# A nanobody against a DUF4326 domain

A phenylalanine on one of the target's loops is the landmark of this site, with side chains from the nanobody's framework and all three CDRs gathered around it. The target is a DUF4326 domain-containing protein from a Nitrospinota bacterium, and the binder is a VHH of 117 residues. Every structure here is predicted, and every verdict on binding is computed from those structures rather than measured.

Target sequence: MDTTVVNLNDYLEEQGSGFLVRIDRMTKWGNPFRIGQDGDRDAVIEKYRRWLWKKIRNEEVDLYQLADLQGCDLGCHCHPLPCHGDVLARAAEWAARYLDGMPKEVGRGELGYALPEFNHPLA

Starting nanobody: EVQLVESGGGLVQPGGSLRLSCAASGGTSDFLIVGWFRQAPGKEREFVAAIFEYSGSTAYADSVKGRFTISADNSKNTAYLQMNSLKPEDTAVYYCAKKSYGSGIDWGQGTLVTVSS

The two are predicted to dock like this:
Amino acid sequence: MDTTVVNLNDYLEEQGSGFLVRIDRMTKWGNPFRIGQDGDRDAVIEKYRRWLWKKIRNEEVDLYQLADLQGCDLGCHCHPLPCHGDVLARAAEWAARYLDGMPKEVGRGELGYALPEFNHPLA
Amino acid sequence: EVQLVESGGGLVQPGGSLRLSCAASGGTSDFLIVGWFRQAPGKEREFVAAIFEYSGSTAYADSVKGRFTISADNSKNTAYLQMNSLKPEDTAVYYCAKKSYGSGIDWGQGTLVTVSS
């Protein structure tokens, strides 16, 4: 996978070594489910996966912005522990493949109207 | 194998403008992200601006927001950095960077921008 998850505590933007996108709770990519309140680590990651894909199906996520995450360093505070960044990286790669397969005549503004409902990419 | 060539650097007065270009040649022409970084003498290289392939969205360092504009012309495999309201602290070597699918970041050789009266 060309998209990586990195730990913001270990990553310094001033080093200028890559294209960093923050995916913590300060951004729209953050996991709204909290360990403890919403389950253990595995449970909150699974809740995030279902929540993200529901938003994708409901056209509440800009697929072009999701696809842009492909190839970025996705900054969180949990890495190297499993986190929602792993889900987001897979979703970004799916979005890029989906958009690359679209007919050119559709146009960016028509994406949500022409799309069928999706299954999860790892069903 | 991808070669990135920056141009447009030079000497400019404070408050002036410059437009940098980054032309890509060789290798694959498909890029996921194109961006600019800069390195002032004695400092670490820092992010300046990026443009993303799918959305066309742009990102900027706080120090340049509102003054710099990144754009791309995919028909020419060229990215641009329009730099307005230049300040002495913008003095640096500016590097073009491109991220392609399945590879690391390709870097240009850099172009010097000097902002001085």
């Amino acid at each position: 996978m060309d998209t990586t998850v990195v730990n913001l505590n270990d990553y310094l933007e001033e080093q200028g070594s890559g294209f960093l996108v923050r995916i913590d709770r300060m951004t729209k990519w953050g996991n709204p489910f909290r360990i403890g309140q919403d389950g253990d680590r595995d449970a909150v990651i699974e809740k995030y996966r279902r929540w993200l894909w529901k938003k994708i199906r409901n056209e509440e996520v800009d697929l072009y912005q999701l696809a842009d995450l492909q190839g970025c360093d996705l900054g969180c505070h949990c890495h190297p522990l499993p986190c929602h960044g792993d889900v987001l990286a897979r979703a970004a790669e799916w979005a890029a493949r989906y958009l690359d397969g679209m007919p050119k005549e559709v146009g960016r503004g028509e994406l949500g109207y022409a799309l069928p409902e999706f299954n999860h990419p790892l069903a | 194998e991808v070669q990135l060539v920056e141009s447009g650097g030079g000497l400019v007065q404070p408050g002036g403008s410059l437009r940098l270009s980054c032309a890509a040649s060789g290798g694959t022409s498909d890029f996921l992200i194109v961006g600019w970084f800069r390195q002032a003498p004695g400092k670490e290289r820092e992010f300046v601006a990026a443009i993303f392939e799918y959305s066309g969205s742009t990102a900027y360092a706080d120090s340049v927001k509102g003054r710099f504009t990144i754009s791309a012309d995919n028909s020419k495999n060229t990215a641009y950095l329009q730099m307005n309201s230049l300040k002495p602290e913008d003095t640096a070597v500016y590097y073009c960077a491109k991220k392609s699918y399945g590879s690391g970041i390709d870097w240009g050789q850099g172009t010097l921008v000097t902002v001085s009266s």

Numbering runs sequentially along each chain, not by an antibody scheme. The landmark is target Phe19, initially met by binder Ile33, Phe37, Ala50, Lys99 and Ile105. CDR2 lies against a helical patch containing target Tyr64, Asp68 and Asp100, while CDR3 reaches target Asp2. Each variant is built on the best design so far, the incumbent, and compared with it. All mutations are in the binder.

## p.Ile105Arg

Ile105, in CDR3, rests against target Gly18 and Phe19. Modelling estimates that arginine here leaves binding about unchanged, so the starting design stays.

Arg105 lies along target Ser17 and Phe19, hydrogen-bonds to the Ser17 backbone and forms a salt bridge with Glu13. Binder Phe37 and Arg45 also reach Glu13, and Lys99 meets Ser17. The cost of ordering a long, charged side chain may cancel these gains.

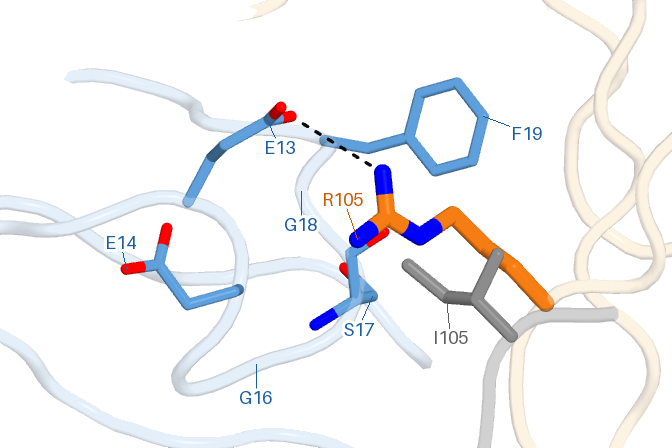
p.Ile105Arg near target Glu13, Ser17 and Phe19, with the old side chain gray, the new one orange and target residues blue. In every panel, a dashed line is a polar contact in that particular model; some don't hold up in repeat predictions, and the text doesn't count them.

## p.Phe52Lys

Phe52, in CDR2, leans on target Asp68. Lysine is predicted to hurt binding badly and is not kept.

No reliable docking arrangement emerges, so there are no new contacts to read. A lysine beside an aspartate looks attractive, but the ring's shape and bulk probably matter more than a possible charge pair.

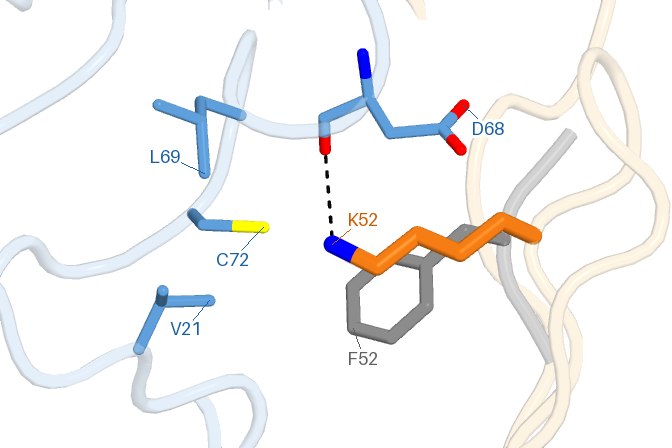
p.Phe52Lys with target Val21, Asp68 and Cys72.

## p.Val34Met and p.Tyr54Arg

Val34, in CDR1, only grazes target Phe19. Tyr54, in CDR2, nestles among target Tyr64, Ala67, Asp68, Ala96, Leu99 and Asp100, hydrogen-bonding to Asp100 and, through its backbone, to Asp68. The pair is a predicted step back from the incumbent and is dropped.

Met34 remains peripheral. Arg54 keeps Ala67 and Ala96, hydrogen-bonds to Gln70 and forms a salt bridge with Asp100, but gives up Tyr64, Asp68 and Leu99. Binder Ser55 also loses target Gln65. Poorer packing at 54 is the likelier cause, though the mutations are not separated.

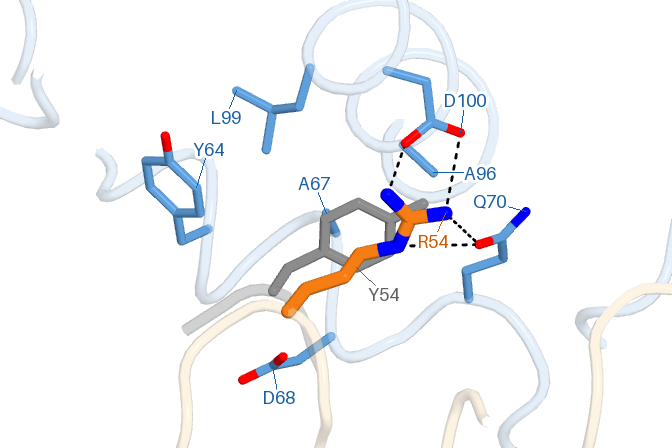
p.Tyr54Arg with target Tyr64, Ala67, Gln70, Ala96 and Asp100.

## p.Gly35Tyr and p.Ser55His

Gly35, in CDR1, is just within reach of target Phe19. Ser55, in CDR2, sits against target Tyr64 and Gln65 and hydrogen-bonds to Asp68 through both backbone and side chain. This variant's predicted affinity falls sharply, and the incumbent stands.

The complex cannot be modelled with confidence. Both mutations put rings where small residues were, so crowding is plausible at either position.

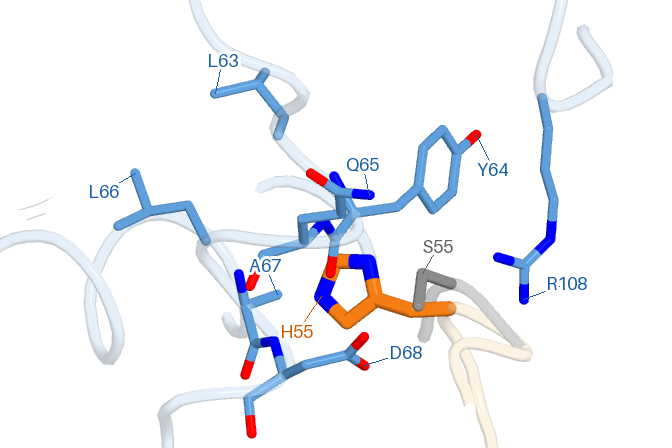
p.Ser55His near target Tyr64, Gln65 and Asp68, with the variant laid onto the earlier design's pose.

## p.Ile33Leu

Ile33, in CDR1, presses against target Phe19. With leucine in its place, the complex is expected to form far less readily, and the mutation is discarded.

No trustworthy pose remains to explain so large an effect from an isomer. Isoleucine's branch close to the backbone may suit the fit against Phe19, or help hold the loop's shape.

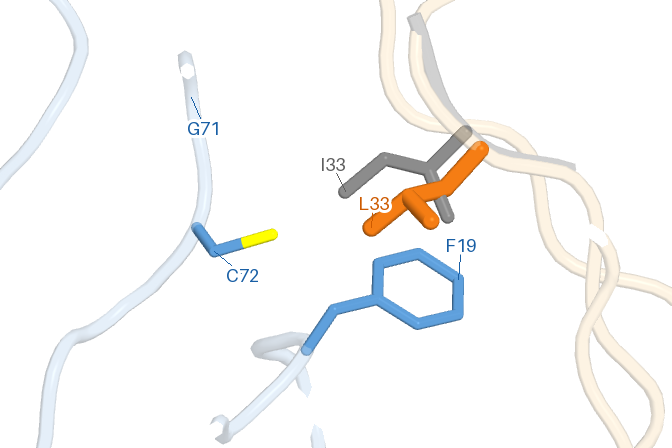
p.Ile33Leu with target Phe19, Gly71 and Cys72.

## p.Phe52Leu

Here leucine replaces the ring that lies on target Asp68. The calculation estimates a large loss of binding, so Phe52 stays.

Again the binder finds no convincing placement. Since leucine keeps the hydrophobic character, the position seems to need something more specific, probably a broad, flat surface.

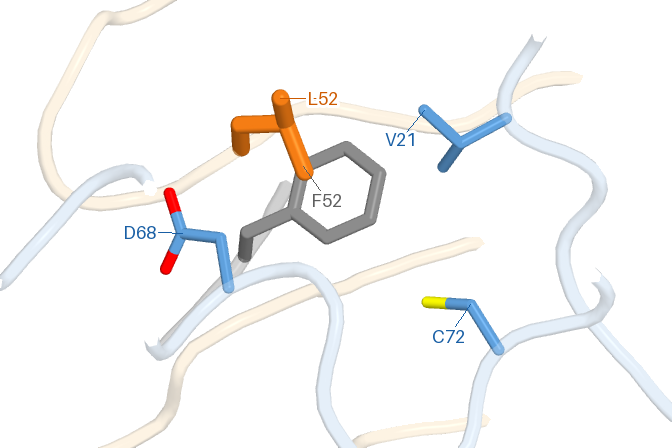
p.Phe52Leu with target Val21, Asp68 and Cys72.

## p.Tyr101Arg

Tyr101, in CDR3, rests on target Gln70. Arginine appears to help binding in the prediction, and this variant becomes the incumbent.

Arg101 hydrogen-bonds to Gln70 and forms a salt bridge with target Asp100. Its length and charge plausibly let it exploit that acidic side chain at little cost, since the tyrosine it replaces was only modestly engaged.

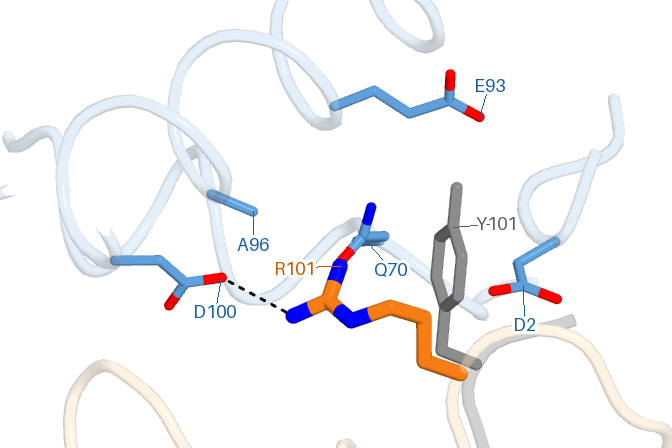
p.Tyr101Arg with target Gln70, Ala96 and Asp100.

## p.Phe52Asp

In the incumbent, Phe52 touches target Cys72 as well as Asp68. Aspartate is a large predicted regression and is set aside.

The modelled docking is again unreliable. Repulsion from Asp68 may contribute, but positive, hydrophobic and negative replacements all fare badly, making loss of the ring the simplest shared explanation.

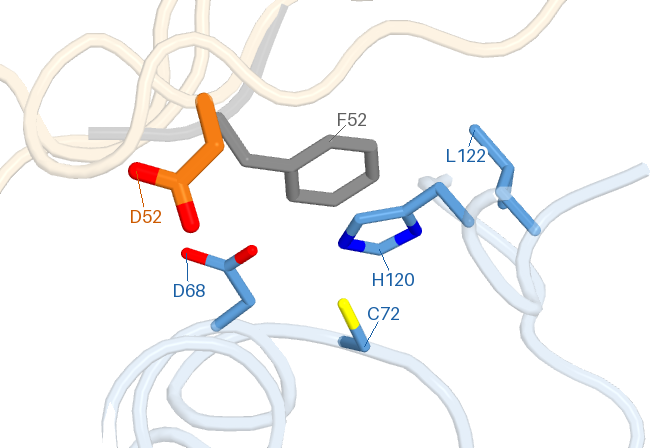
p.Phe52Asp near target Asp68 and Cys72, with the variant laid onto the earlier design's pose.

## p.Leu32His and p.Tyr54Lys

Leu32, in CDR1, contacts target Gln70, while Tyr54 fills its niche between target Tyr64 and Asp100. Computed affinity drops steeply with the two mutations, and neither is retained.

His32 lies against Asp68 and hydrogen-bonds to the backbones of Asp68 and Gln70, but Lys54 merely brushes Tyr64. Binder Asp62 gains a salt bridge to target Arg22, while binder Gly102 loses its bond to Asp2. The vacated tyrosine niche is the obvious suspect, although histidine may share the blame.

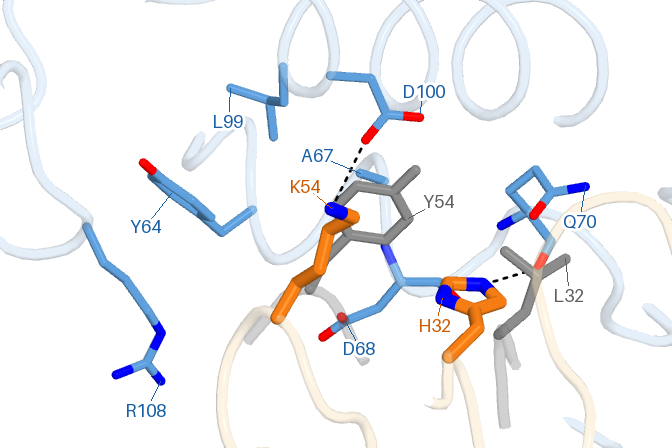
p.Tyr54Lys and p.Leu32His with target Tyr64, Asp68, Gln70 and Asp100.

## p.Gly102Tyr

Gly102, in CDR3, makes a backbone hydrogen bond to target Asp2. With tyrosine here, the complex is predicted to form about as readily, and the incumbent is unchanged.

Tyr102 finds no lasting partner, and binder Lys99 loses its salt bridge to Asp2. That these losses cost so little suggests the links to Asp2, near the target's N-terminus, are secondary.

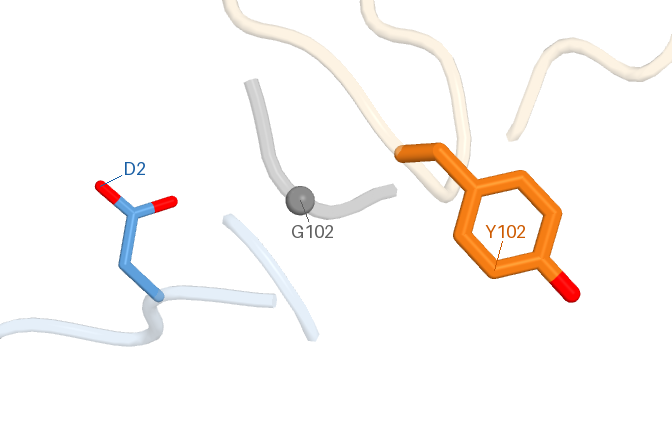
p.Gly102Tyr with target Asp2.

## p.Gly35Tyr and p.Ser55Glu

Gly35 is at the margin of target Phe19. Ser55 holds target Tyr64, Gln65 and Asp68, and in the incumbent its backbone also bonds to target Arg108. Modelling estimates that the pair greatly weakens binding, so it is not adopted.

No dependable pose results. Glutamate could repel Asp68, but both variants at 55 also carry p.Gly35Tyr, which alone might account for both results.

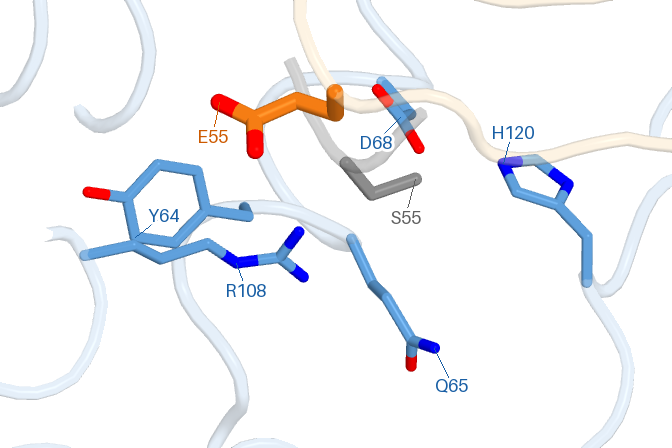
p.Ser55Glu near target Tyr64, Asp68 and Arg108, with the variant laid onto the earlier design's pose.

## p.Tyr54Phe

This mutation removes just the hydroxyl from Tyr54, which hydrogen-bonds to target Asp100 while the ring sits among Tyr64, Ala67, Ala96 and Leu99. It seems to hurt predicted binding, and tyrosine stays.

Phe54 preserves that hydrophobic packing and the backbone bond to Asp68, but loses Asp100 altogether. The hydroxyl therefore probably contributes in its own right. Arginine, lysine and phenylalanine each lack part of what tyrosine offers: a ring with a hydrogen-bond donor at its tip.

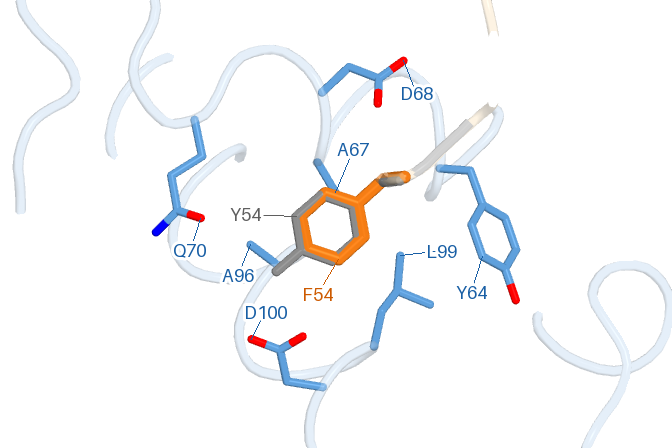
p.Tyr54Phe with target Tyr64, Ala67, Leu99 and Asp100.

## p.Ile33Ala

Alanine shortens the side chain with which Ile33 meets target Phe19. The result is a computed regression, and the incumbent holds.

Ala33 still touches Phe19, but the interface shifts. Binder Phe47, Ser57 and Asp62 pick up target Phe19, Gln65 and Arg22, respectively. Leu32 loses target Gln70, Tyr54 no longer packs against Asp100, and Lys99 loses its salt bridge to Asp2. Isoleucine may set how the whole binder sits, and since leucine does worse than alanine, shape seems more important than volume.

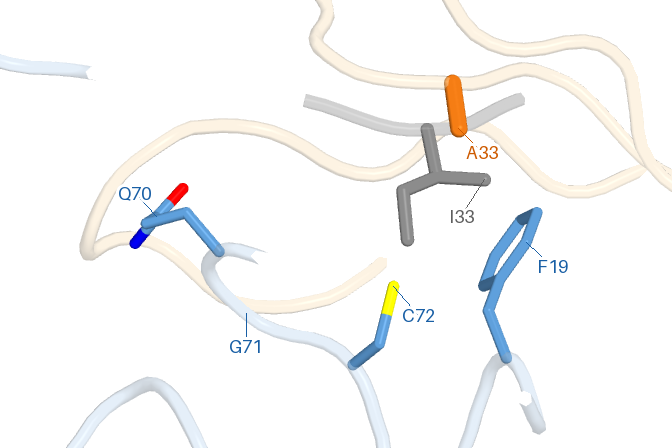
p.Ile33Ala with target Phe19, Gln70 and Cys72.

## p.Glu53Gly

Glu53, in CDR2, makes only glancing contact with target Asp68. The glycine variant's predicted affinity rises, and it becomes the incumbent, carrying Arg101 with it.

Gly53 is just as marginal, so contacts do not explain the gain. Removing a negative charge near Asp68 may help, or glycine's backbone freedom may let Phe52 and Tyr54 settle better.

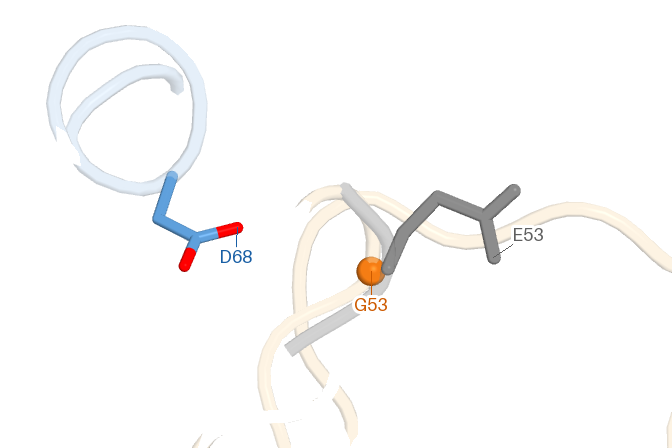
p.Glu53Gly with target Asp68.

## p.Ile105Tyr

Tyrosine replaces Ile105 where it meets target Gly18 and Phe19. The complex is then expected to form less readily, and the mutation is dropped.

Tyr105 covers Ser17, Gly18 and Phe19 and hydrogen-bonds to the backbones of Phe19 and Gly71. These richer contacts do not account for the loss. Perhaps a rigid ring strains the loops where flexible arginine can adapt.

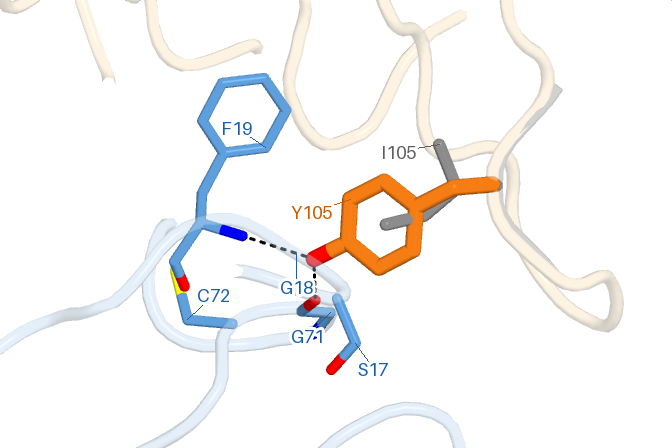
p.Ile105Tyr with target Ser17, Gly18, Phe19 and Gly71.

## p.Ser103Arg

Ser103, in CDR3, is on the fringe of target Asp2. Arginine makes little difference to estimated binding and is not carried forward.

Arg103 hardly reaches Asp2 either and forms no salt bridge. The side chain probably faces solvent, where its charge has little to offer.

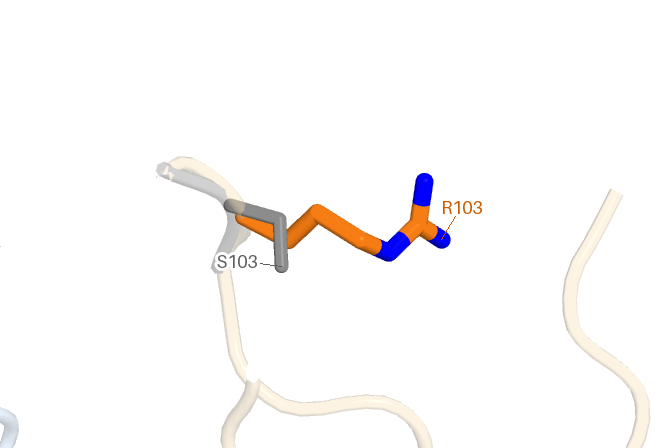
p.Ser103Arg, with no target residue close enough to be drawn.

## p.Phe31Tyr and p.Ile105Thr

Phe31, in CDR1, has no consistent target contact, and Ile105 lies against target Gly18 and Phe19. Together the mutations appear to help predicted binding, and both join the incumbent.

Tyr31 stays off the interface. Thr105 sits against Ser17 and hydrogen-bonds to its backbone, binder Phe37 and Arg45 engage target Glu13, and Lys99 meets Ser17. Much the same contacts accompanied p.Ile105Arg without benefit, so threonine may obtain them at less conformational cost. An indirect contribution from Tyr31 cannot be excluded.

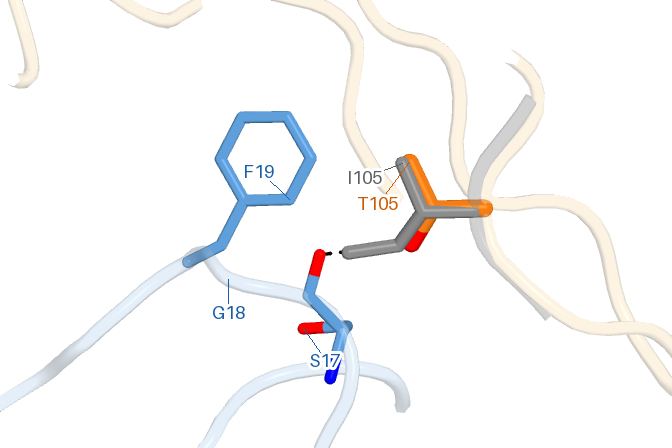
p.Ile105Thr with target Ser17, Gly18 and Phe19.

## The resulting design

The best design overall carries p.Phe31Tyr, p.Glu53Gly, p.Tyr101Arg and p.Ile105Thr. It is predicted to bind far better than the starting nanobody, with a confidently modelled interface.

Final sequence: EVQLVESGGGLVQPGGSLRLSCAASGGTSDYLIVGWFRQAPGKEREFVAAIFGYSGSTAYADSVKGRFTISADNSKNTAYLQMNSLKPEDTAVYYCAKKSRGSGTDWGQGTLVTVSS

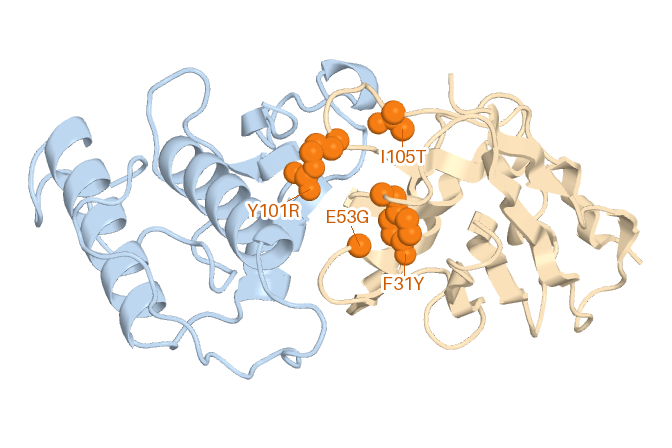
The whole final complex, with the target pale blue, the binder pale orange and side chains that differ from the start as orange spheres.

## What the target wants

The predictions favor a closely fitted hydrophobic surround for target Phe19, with isoleucine at binder position 33 accompanied by Phe37, Ala50, Ala97 and the stem of Lys99. In CDR2 they favor phenylalanine at 52, against target Val21 and Asp68, and tyrosine at 54, packing into the helical patch and bonding to Asp100. Glycine is preferred to glutamate between them. Ser55 bonds to target Asp68 and is prudent to keep, as is Gly35, although neither is tested alone.

In CDR3, the models favor arginine at 101, paired with target Asp100, and tentatively a small polar residue at 105, facing the Ser17 backbone. Positions 102 and 103 tolerate the larger residues tried without gaining from them.

The predictions argue against reshaping Ile33, placing tyrosine at 105, or trading the rings at 52 and 54 for charges. On this acidic surface, positive charge is favored where it reaches a carboxylate and leaves the aromatic packing intact.